Client: The target is catechol 2,3-dioxygenase from Pseudovibrio: MKHIKTALLVLIAAIGFQQPALAEQPMATIYMVTIHTANFPTMKAFFEDKMEMEIVMETGEFVEFSSRGIRLSLASYATLGSFLKSDSLTGERVGSAIGVGFKYVSTADVDAAYADLLAKGVVGVAPPKQQVWGEYTAFFADPDGNIHELVAQTN

The starting design is a 67-residue minibinder: SRVRIPADLSPEEQLEEIYDSFKRGNLDAFDAGRMLLFALMPKLDDDEFERYRERLQDYIDDYRRSR

In silico complex, binder last:
């Protein structure tokens, strides 16, 4: 507690002009997503070997993958619990907790990626399909049961 | 390039590897701090970790001044 001011200091540029009666909180950008897991070795292997994601940094039960978009990381409940105290880091859960959308340039890329995942034994949830809202989508499950999406825009 | 800080290294060795990765440009200061947290907090209590965190910060600050 007293020394859990981590090296992860967030620099908040407090400033600028103020609006009367409409003082707003600082706006946030979604910067990274960390998937939490009780099954770290299995989940790491899934993203590295099945999704073929390149690891950019790792230590213990923490890994971050290369991404062109927001940062995507994986950490065990045990690792997070070493510096965070929360009952949420020890509970079992039911169902899918998070869905990551992996965007591809084309429908052919989605088809190829889905077929490759199935060939590697990944559980398919829904095969590639043109959606009425202008996306071409397929769904698959990770070892924790989260349902993720392969997607290309078609409009 | 990939930065790997082996879990079987001592905290001291892990600090040195993280700092070396920072010096090589493979981690910025933000990610060096994150790697220190993830590598050392499973092994240390809060006071012990804070001492390593302060050393890393001092190393980075000194490096930036010497450049």
């Amino acid at each position: 507690m007293k020394h859990i001011k981590t090296a992860l200091l967030v620099l908040i540029a407090a400033i600028g002009f103020q609006q009367p009666a409409l003082a707003e909180q600082p706006m946030a950008t979604i910067y990274m997503v960390t998937i939490h897991t009780a099954n770290f070795p299995t989940m790491k292997a899934f993203f590295e070997d099945k999704m073929e994601m390149e690891i950019v940094m790792e230590t213990g039960e923490f890994v971050e993958f290369s991404s062109r978009g927001i940062r995507l990381s994986l950490a065990s409940y045990a690792t997070l619990g070493s510096f965070l105290k929360s009952d949420s880091l020890t509970g079992e859960r039911v169902g899918s907790a998070i869905g990551v959308g992996f965007k591809y340039v084309s429908t052919a890329d989605v088809d190829a990626a889905y077929a490759d995942l199935l060939a590697k034994g990944v559980v398919g949830v829904a095969p590639p399909k043109q959606q009425v809202w202008g996306e071409y989508t397929a769904f698959f499950a990770d070892p924790d049961g989260n349902i993720h999406e392969l997607v290309a825009q078609t409009n | 390039s990939r930065v790997r800080i082996p879990a079987d290294l001592s905290p001291e060795e892990q600090l040195e590897e993280i700092y070396d990765s920072f010096k090589r440009g493979n981690l910025d200061a933000f990610d060096a701090g994150r790697m220190l947290l993830f590598a050392l907090m499973p092994k240390l209590d809060d006071d012990e970790f804070e001492r390593y965190r302060e050393r890393l910060q001092d190393y980075i600050d000194d490096y930036r001044r010497s450049r």

What does the site look like?

Consultant: The binder's strand pairs with the backbone of target Val56 and Glu58. Its second helix covers a largely nonpolar patch including target Met57, Thr59, Phe62 and Phe83, with charged residues around the edge. All structures and outcomes here are a model's predictions, plausible but not confirmed by measurement.

Client: The first step is Ile5Phe with Arg34Gln. Ile5, in the binder's strand, makes backbone hydrogen bonds with target Glu58 and Thr59. Arg34, in the second helix, touches target Met32 and pairs with Glu64, close to Arg71.

Consultant: The calculation strongly disfavors this pair and finds no reliable placement for the binder. A bulky ring may disturb the strand pairing, or the lost salt bridge may matter. The starting sequence remains the working design.

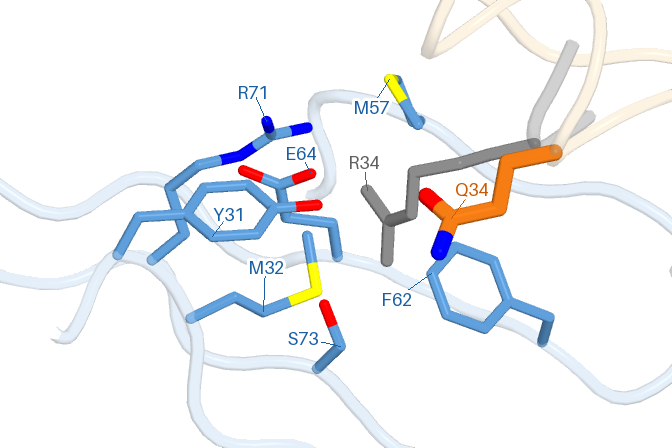
Arg34Gln is shown with the old side chain gray, the new one orange, and target residues, including Met32, Glu64 and Arg71, blue. Each close-up shows one of several predicted models, with close polar atoms joined by dashes; only those that persist from model to model count as bonds in the text.

Client: What about Ile5Arg, at that same strand position, with Phe30Leu? Phe30, in the second helix, rests against target Tyr31 and Met32.

Consultant: These are expected to hurt badly, and the binding geometry becomes uncertain. Isoleucine's branched side chain suits a strand, so replacing it may loosen the pairing, though either mutation could be responsible.

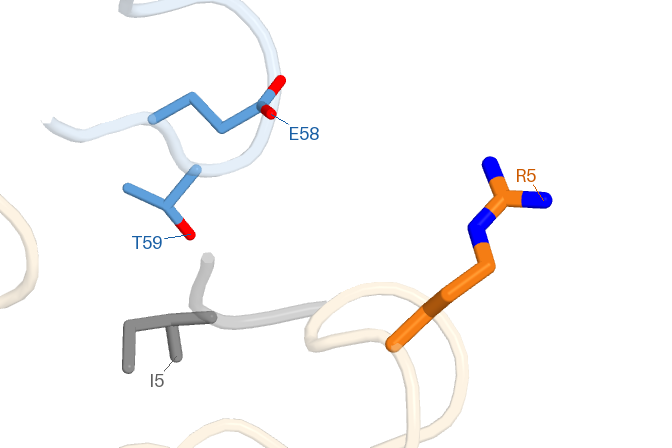
Ile5Arg is overlaid on the earlier pose beside target Glu58 and Thr59.

Client: Next come Glu16Lys and Met35Leu. Glu16, in the first helix, has no lasting target contact. Met35, in the second, lies against target Met57, Glu58, Thr59 and Phe62.

Consultant: This step is predicted to be helpful, and both mutations enter the working design. Leu35 keeps the same neighbors and Lys16 stays off the interface, while binder Phe30 loses touch with target Met32. Leucine may fill the same space with less flexibility to give up, although the charge reversal could also contribute.

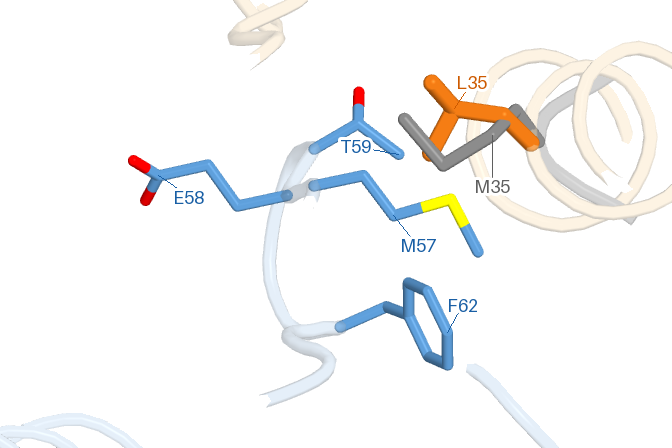
Met35Leu appears among target Met57, Glu58, Thr59 and Phe62.

Client: How do the loop mutations Arg2Met and Ala7Lys fare? Arg2 forms salt bridges with target Glu48 and Glu58, touches Ile55 and sits near Lys44. Ala7 just grazes target Gly60.

Consultant: They are predicted to be very harmful, leaving no dependable complex. Methionine cannot pair with the target's glutamates, which is a likely cost, but the added lysine's effect can't be separated from it.

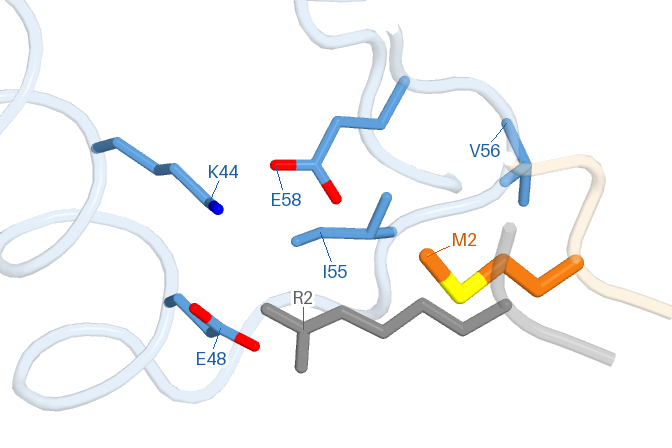
Arg2Met is shown with target Lys44, Glu48, Ile55 and Glu58.

Client: And Phe30Leu with Met41Ile? Phe30 now touches only target Tyr31, while Met41, farther along the second helix, meets target Ser82 and Phe83.

Consultant: That combination is heavily disfavored, and its contacts can't be trusted. Isoleucine branches close to the backbone and may fit this part of the helix poorly, though Leu30 could share the blame.

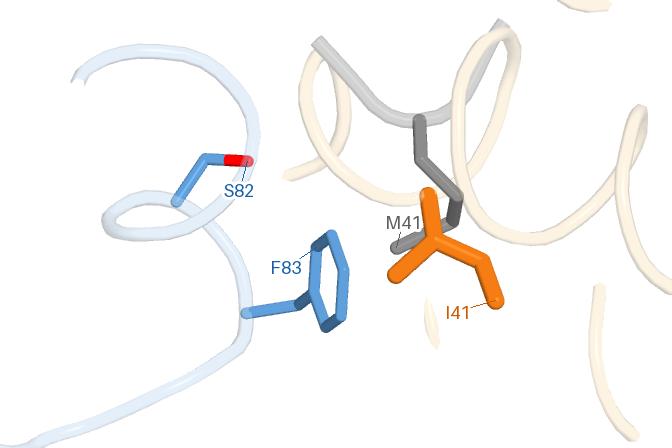
Met41Ile is drawn beside target Ser82 and Phe83.

Client: Consider Arg34Asp and Pro42Gln. Arg34 pairs with target Glu64 near Arg71, and Pro42, in the same helix, leans on target Ser82.

Consultant: These are expected to hurt a great deal, with no convincing placement. Aspartate puts a negative charge near target Glu64, so attraction may turn into repulsion. Glutamine may also be a poor substitute for proline's compact ring.

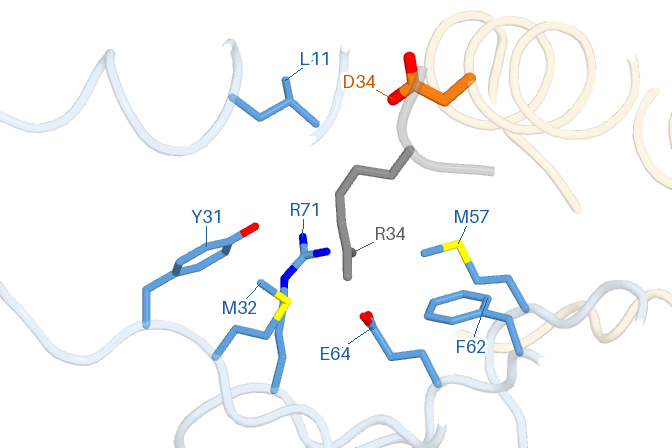
Arg34Asp is overlaid on the earlier pose near target Met32, Glu64 and Arg71.

Client: What happens with Phe30His and Leu35Tyr? Phe30 contacts target Tyr31, and Leu35 sits against target Met57, Glu58, Thr59 and Phe62.

Consultant: The calculation disfavors them by a wide margin and cannot settle on an arrangement. Tyrosine may be too large for the space leucine occupies, while histidine's part is unknown.

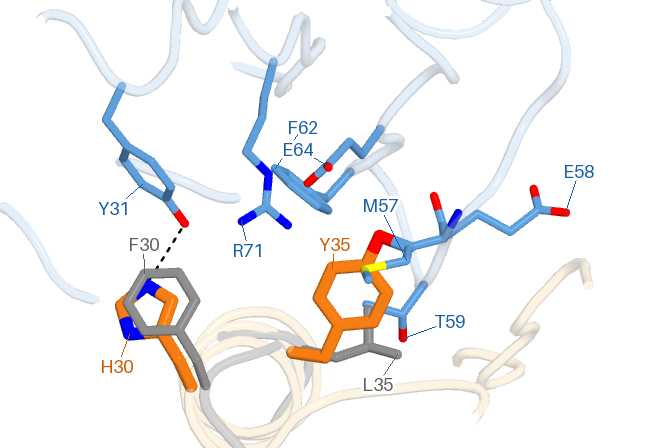
Leu35Tyr and Phe30His appear with target Tyr31, Met57, Thr59 and Phe62.

Client: Suppose that same leucine changes through Leu35Asn, together with Arg53Lys. Arg53 is in the third helix, without a stable target contact.

Consultant: This is predicted to be very harmful, and the binder's position is unclear. Asparagine is near leucine in size but polar. Burying its amide against target Met57 and Phe62 seems a likelier problem than the conservative swap outside the interface.

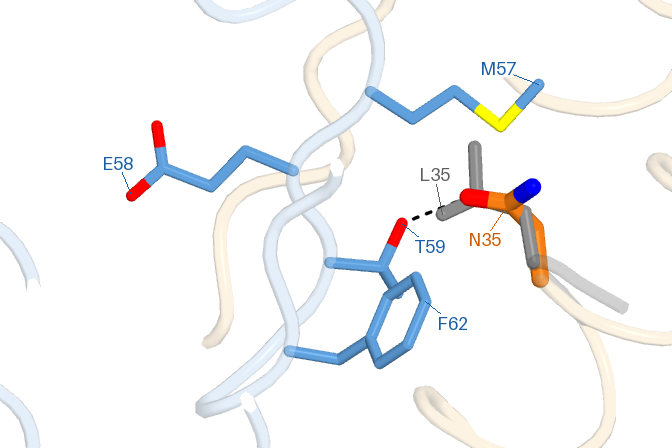
Leu35Asn is shown against target Met57, Glu58, Thr59 and Phe62.

Client: The next step is Met41Ala with Asp47Glu. Met41 touches target Ser82 and Phe83, and Asp47, in the third helix, has no regular partner on the target.

Consultant: The calculation favors this pair, so the working design takes both. Ala41 still reaches target Phe83, and Glu47 stays out of contact. Alanine suits a helix, and its small size may let this one settle more comfortably, though neither mutation is seen alone.

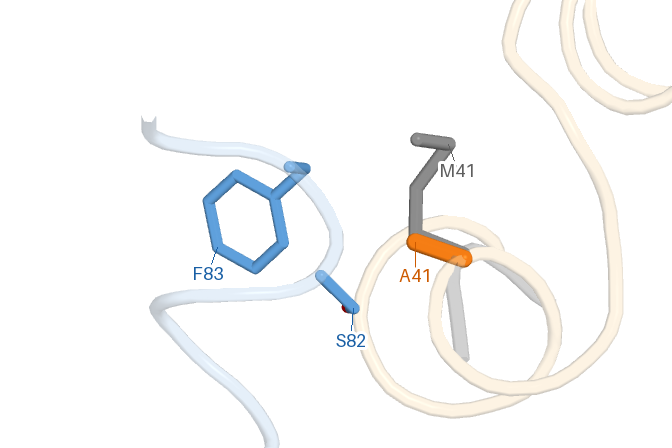
Met41Ala is drawn next to target Ser82 and Phe83.

Client: How about Phe38Trp and Pro42Tyr, both in the second helix? Phe38 nestles among target Phe62, Thr79 and Phe83, and Pro42 touches target Ser82.

Consultant: They are expected to hurt severely. Yet Trp38 keeps those neighbors and adds target Ala75 and Leu80, while Tyr42 touches target Ser82 and gains a backbone hydrogen bond to it. The contacts don't explain the result, although two larger rings might strain the fit.

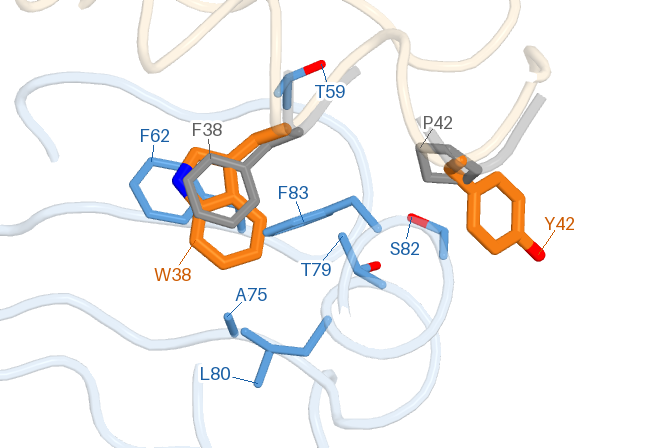
Phe38Trp and Pro42Tyr appear with target Phe62, Ala75, Thr79, Leu80, Ser82 and Phe83.

Client: And Leu35Phe with Phe38Val? Leu35 now touches target Met57, Thr59 and Phe62, and Phe38 lies against target Phe62, Thr79 and Phe83.

Consultant: This step is strongly disfavored, with no credible docking. Both positions remain hydrophobic, so shape probably matters too: phenylalanine may crowd one spot while valine leaves a gap at the other.

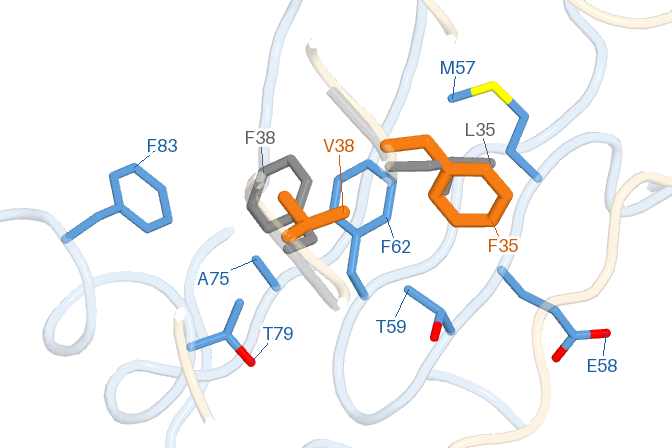
Phe38Val and Leu35Phe are shown with target Met57, Thr59, Phe62, Thr79 and Phe83.

Client: What of Gln14Ile and Ala41Phe? Gln14, in the first helix, brushes target Thr59, and Ala41 contacts target Phe83.

Consultant: The pair is predicted to be very harmful. Ile14 makes no lasting contact, and Phe41 meets target Ser82 and Phe83, but the binder shifts and its Arg2 loses the salt bridge to target Glu48. Bulk at position 41 may displace the helix, which would fit the alanine and isoleucine results.

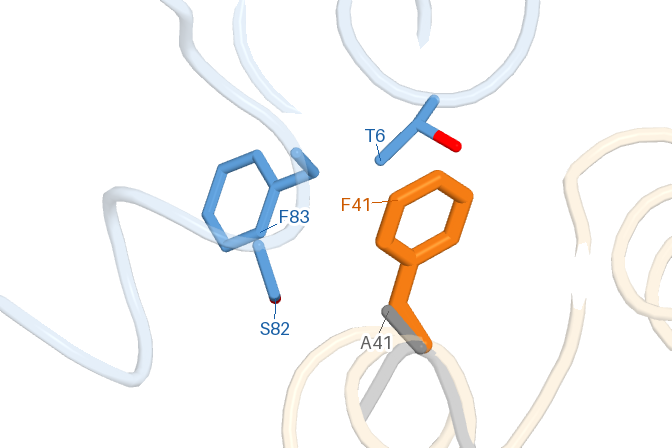
Ala41Phe is shown near target Ser82 and Phe83, with the old binder overlaid on the new pose.

Client: Next are Phe30Asp and Arg51Lys. Phe30 rests on target Tyr31, while Arg51, in the third helix, has no persistent target contact.

Consultant: These are expected to help, and both join the working design. Neither new residue holds a contact with the target, so the contacts offer no explanation for the gain. The ring at position 30 appears dispensable, which suggests that the earlier leucine and histidine variants may have suffered from their partner mutations.

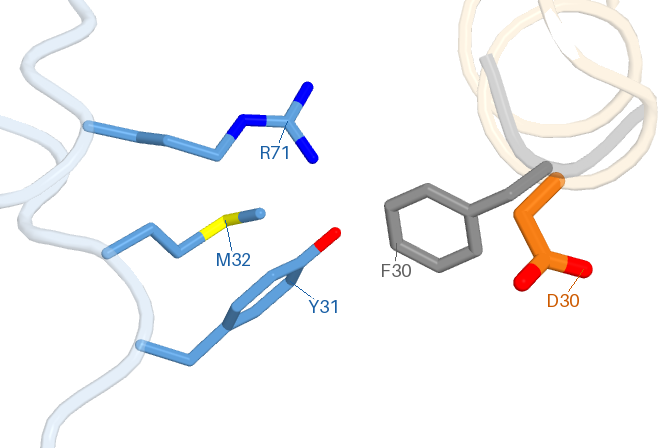
Phe30Asp is drawn with target Tyr31, Met32 and Arg71.

Client: What about Asp31Gly and Leu37Phe in the second helix? Asp31 touches target Met57 and forms a salt bridge with Arg71. Leu37 lies against target Phe83.

Consultant: The calculation strongly disfavors them. Phe37 still meets target Phe83, but Gly31 loses the salt bridge and only skims target Met57. Binder Leu35 trades target Phe62 for Glu58, while binder Ile5 and Ala41 lose their packing against target Thr59 and Ser82, respectively. Removing a charge pair and putting flexible glycine in a helix may loosen the whole interface.

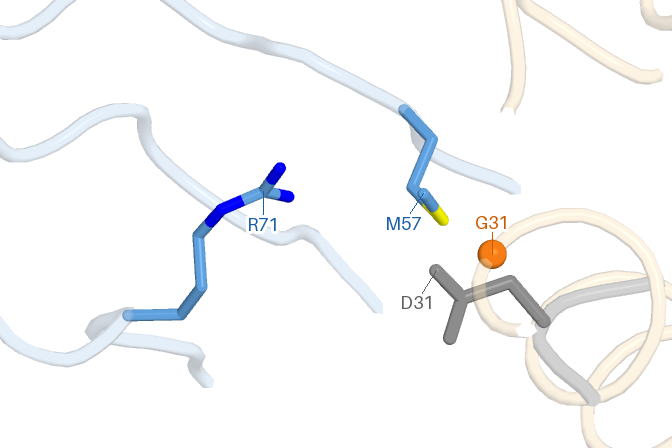
Asp31Gly appears beside target Met57 and Arg71.

Client: How do Ala7Glu and Arg34Asn compare with the working design? Ala7 lightly touches target Gly60, and Arg34 now rests on target Met32, near the like-charged Arg71.

Consultant: They are expected to hurt, though less than the previous pair. Glu7 settles against target Gly60 and binder Phe38 gains target Leu80, but Asn34 loses contact and binder Arg2 no longer pairs with target Glu48. Arginine's reach at position 34 may be worth the nearby positive charge, as the glutamine and aspartate variants also suggest.

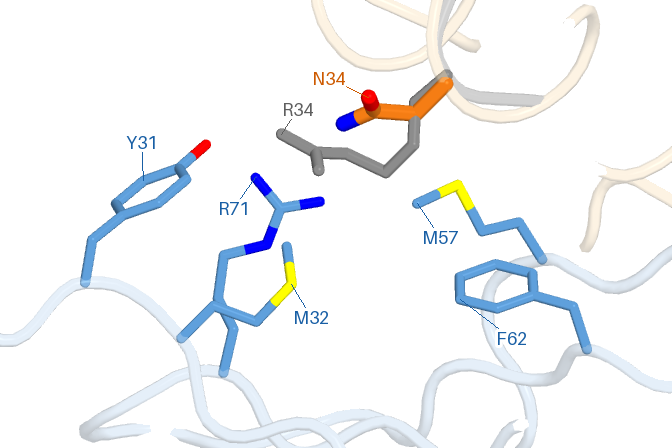
Arg34Asn is shown with target Tyr31, Met32 and Arg71.

Client: Consider Val3Lys with Pro42Gln. Val3, in the strand, pairs its backbone with target Val56 and Glu58 and touches Met57. Pro42 sits against target Ser82.

Consultant: This step is predicted to be highly harmful, and no trustworthy complex emerges. Lysine could make the same backbone bonds, but valine probably supports the strand better and suits the target's nonpolar Met57. Losing the proline may add to the cost.

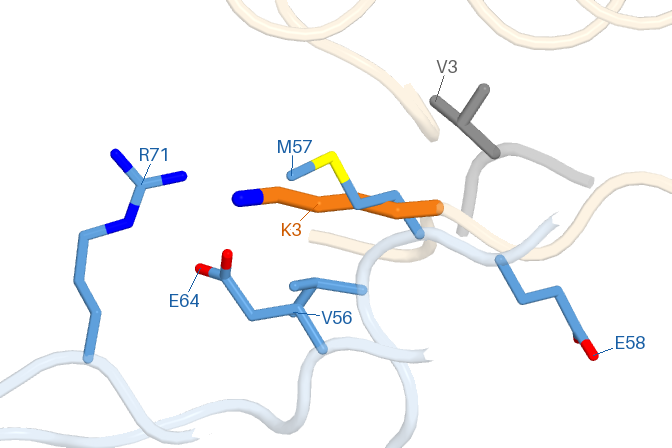
Val3Lys is overlaid on the earlier pose beside target Val56, Met57 and Glu58.

Client: And Ile5Phe with Phe38Gly? Ile5 hydrogen-bonds to target Glu58 and Thr59 and also leans on the latter. Phe38 contacts target Phe62, Thr79 and Phe83.

Consultant: Together they are expected to hurt greatly, leaving the placement unresolved. Glycine probably empties the space between the target's aromatic rings and weakens the helix, while Phe5 may disturb the strand.

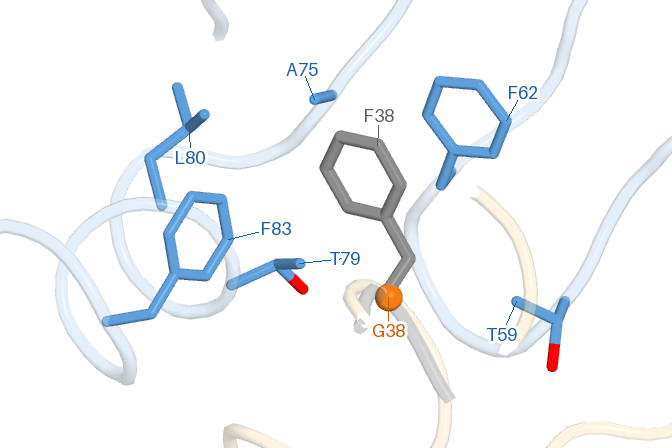
Phe38Gly is overlaid on the earlier pose among target Phe62, Thr79 and Phe83.

Client: What comes of Ala7Gly and Leu35Pro? Ala7 grazes target Gly60, and Leu35 fits against target Met57, Thr59 and Phe62.

Consultant: They are heavily disfavored by the calculation, with no well-defined binding position. Proline lacks the backbone hydrogen needed in the middle of a helix, so it likely distorts the surface facing the target.

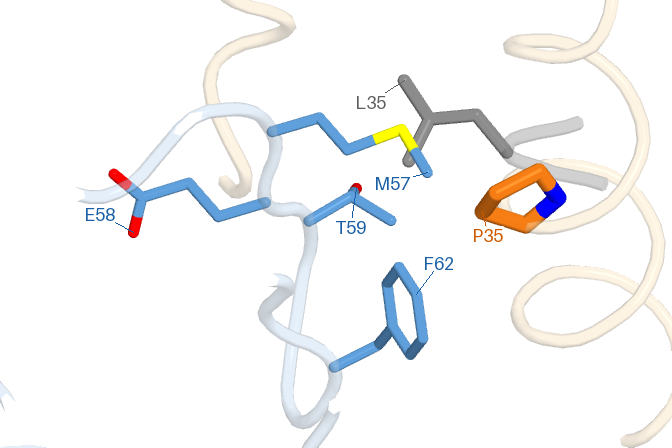
Leu35Pro is overlaid on the earlier pose near target Met57, Thr59 and Phe62.

Client: How about Ala39Ser and Pro42Ala? In the second helix, Ala39 touches target Thr59 and Pro42 touches target Ser82.

Consultant: These are predicted to be very harmful. Ser39 gains a hydrogen bond to target Thr59, but Ala42 hardly reaches target Ser82. The new bond may not repay the cost of taking a hydroxyl out of water, or proline's fit may be hard to replace.

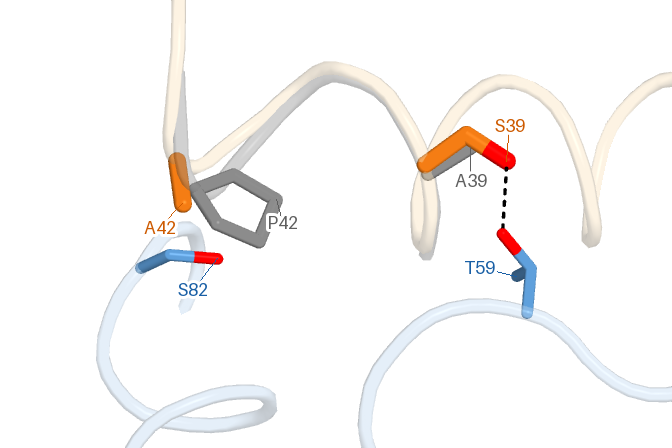
Ala39Ser and Pro42Ala appear with target Thr59 and Ser82.

Client: Which design comes out best overall?

Consultant: The working design carrying Glu16Lys, Phe30Asp, Met35Leu, Met41Ala, Asp47Glu and Arg51Lys is strongly favored over the start, and its interface is predicted with confidence. Its sequence is: SRVRIPADLSPEEQLKEIYDSFKRGNLDADDAGRLLLFALAPKLDDEEFEKYRERLQDYIDDYRRSR

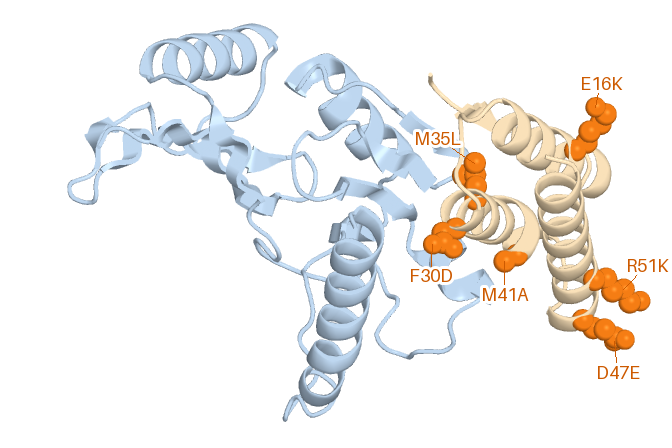
The whole final complex shows the target in pale blue and the binder in pale orange, with side chains that differ from the start as orange spheres.

Client: So what does this target want from a binder?

Consultant: The mutations all come in pairs, so single-position preferences are inferences. The predictions favor a strand with branched, nonpolar Val3 and Ile5 running along target Val56 to Thr59. They also favor complementary charges at the rim, with binder Arg2 facing target Glu48 and Glu58, and binder Asp31 facing target Arg71.

On the binder's second helix, they favor medium-sized, nonpolar Leu35 against target Met57 and Phe62, and the ring of Phe38 between target Phe62 and Phe83. Around these, the binder does best with long Arg34, aliphatic Leu37, and compact Ala39, Ala41 and Pro42. Position 30 needs no aromatic ring.

They disfavor polar or aromatic residues at 35, a larger or smaller side chain at 38, bulk at 41, and new glycines or prolines within that helix. Extra contacts alone do not make a better predicted interface.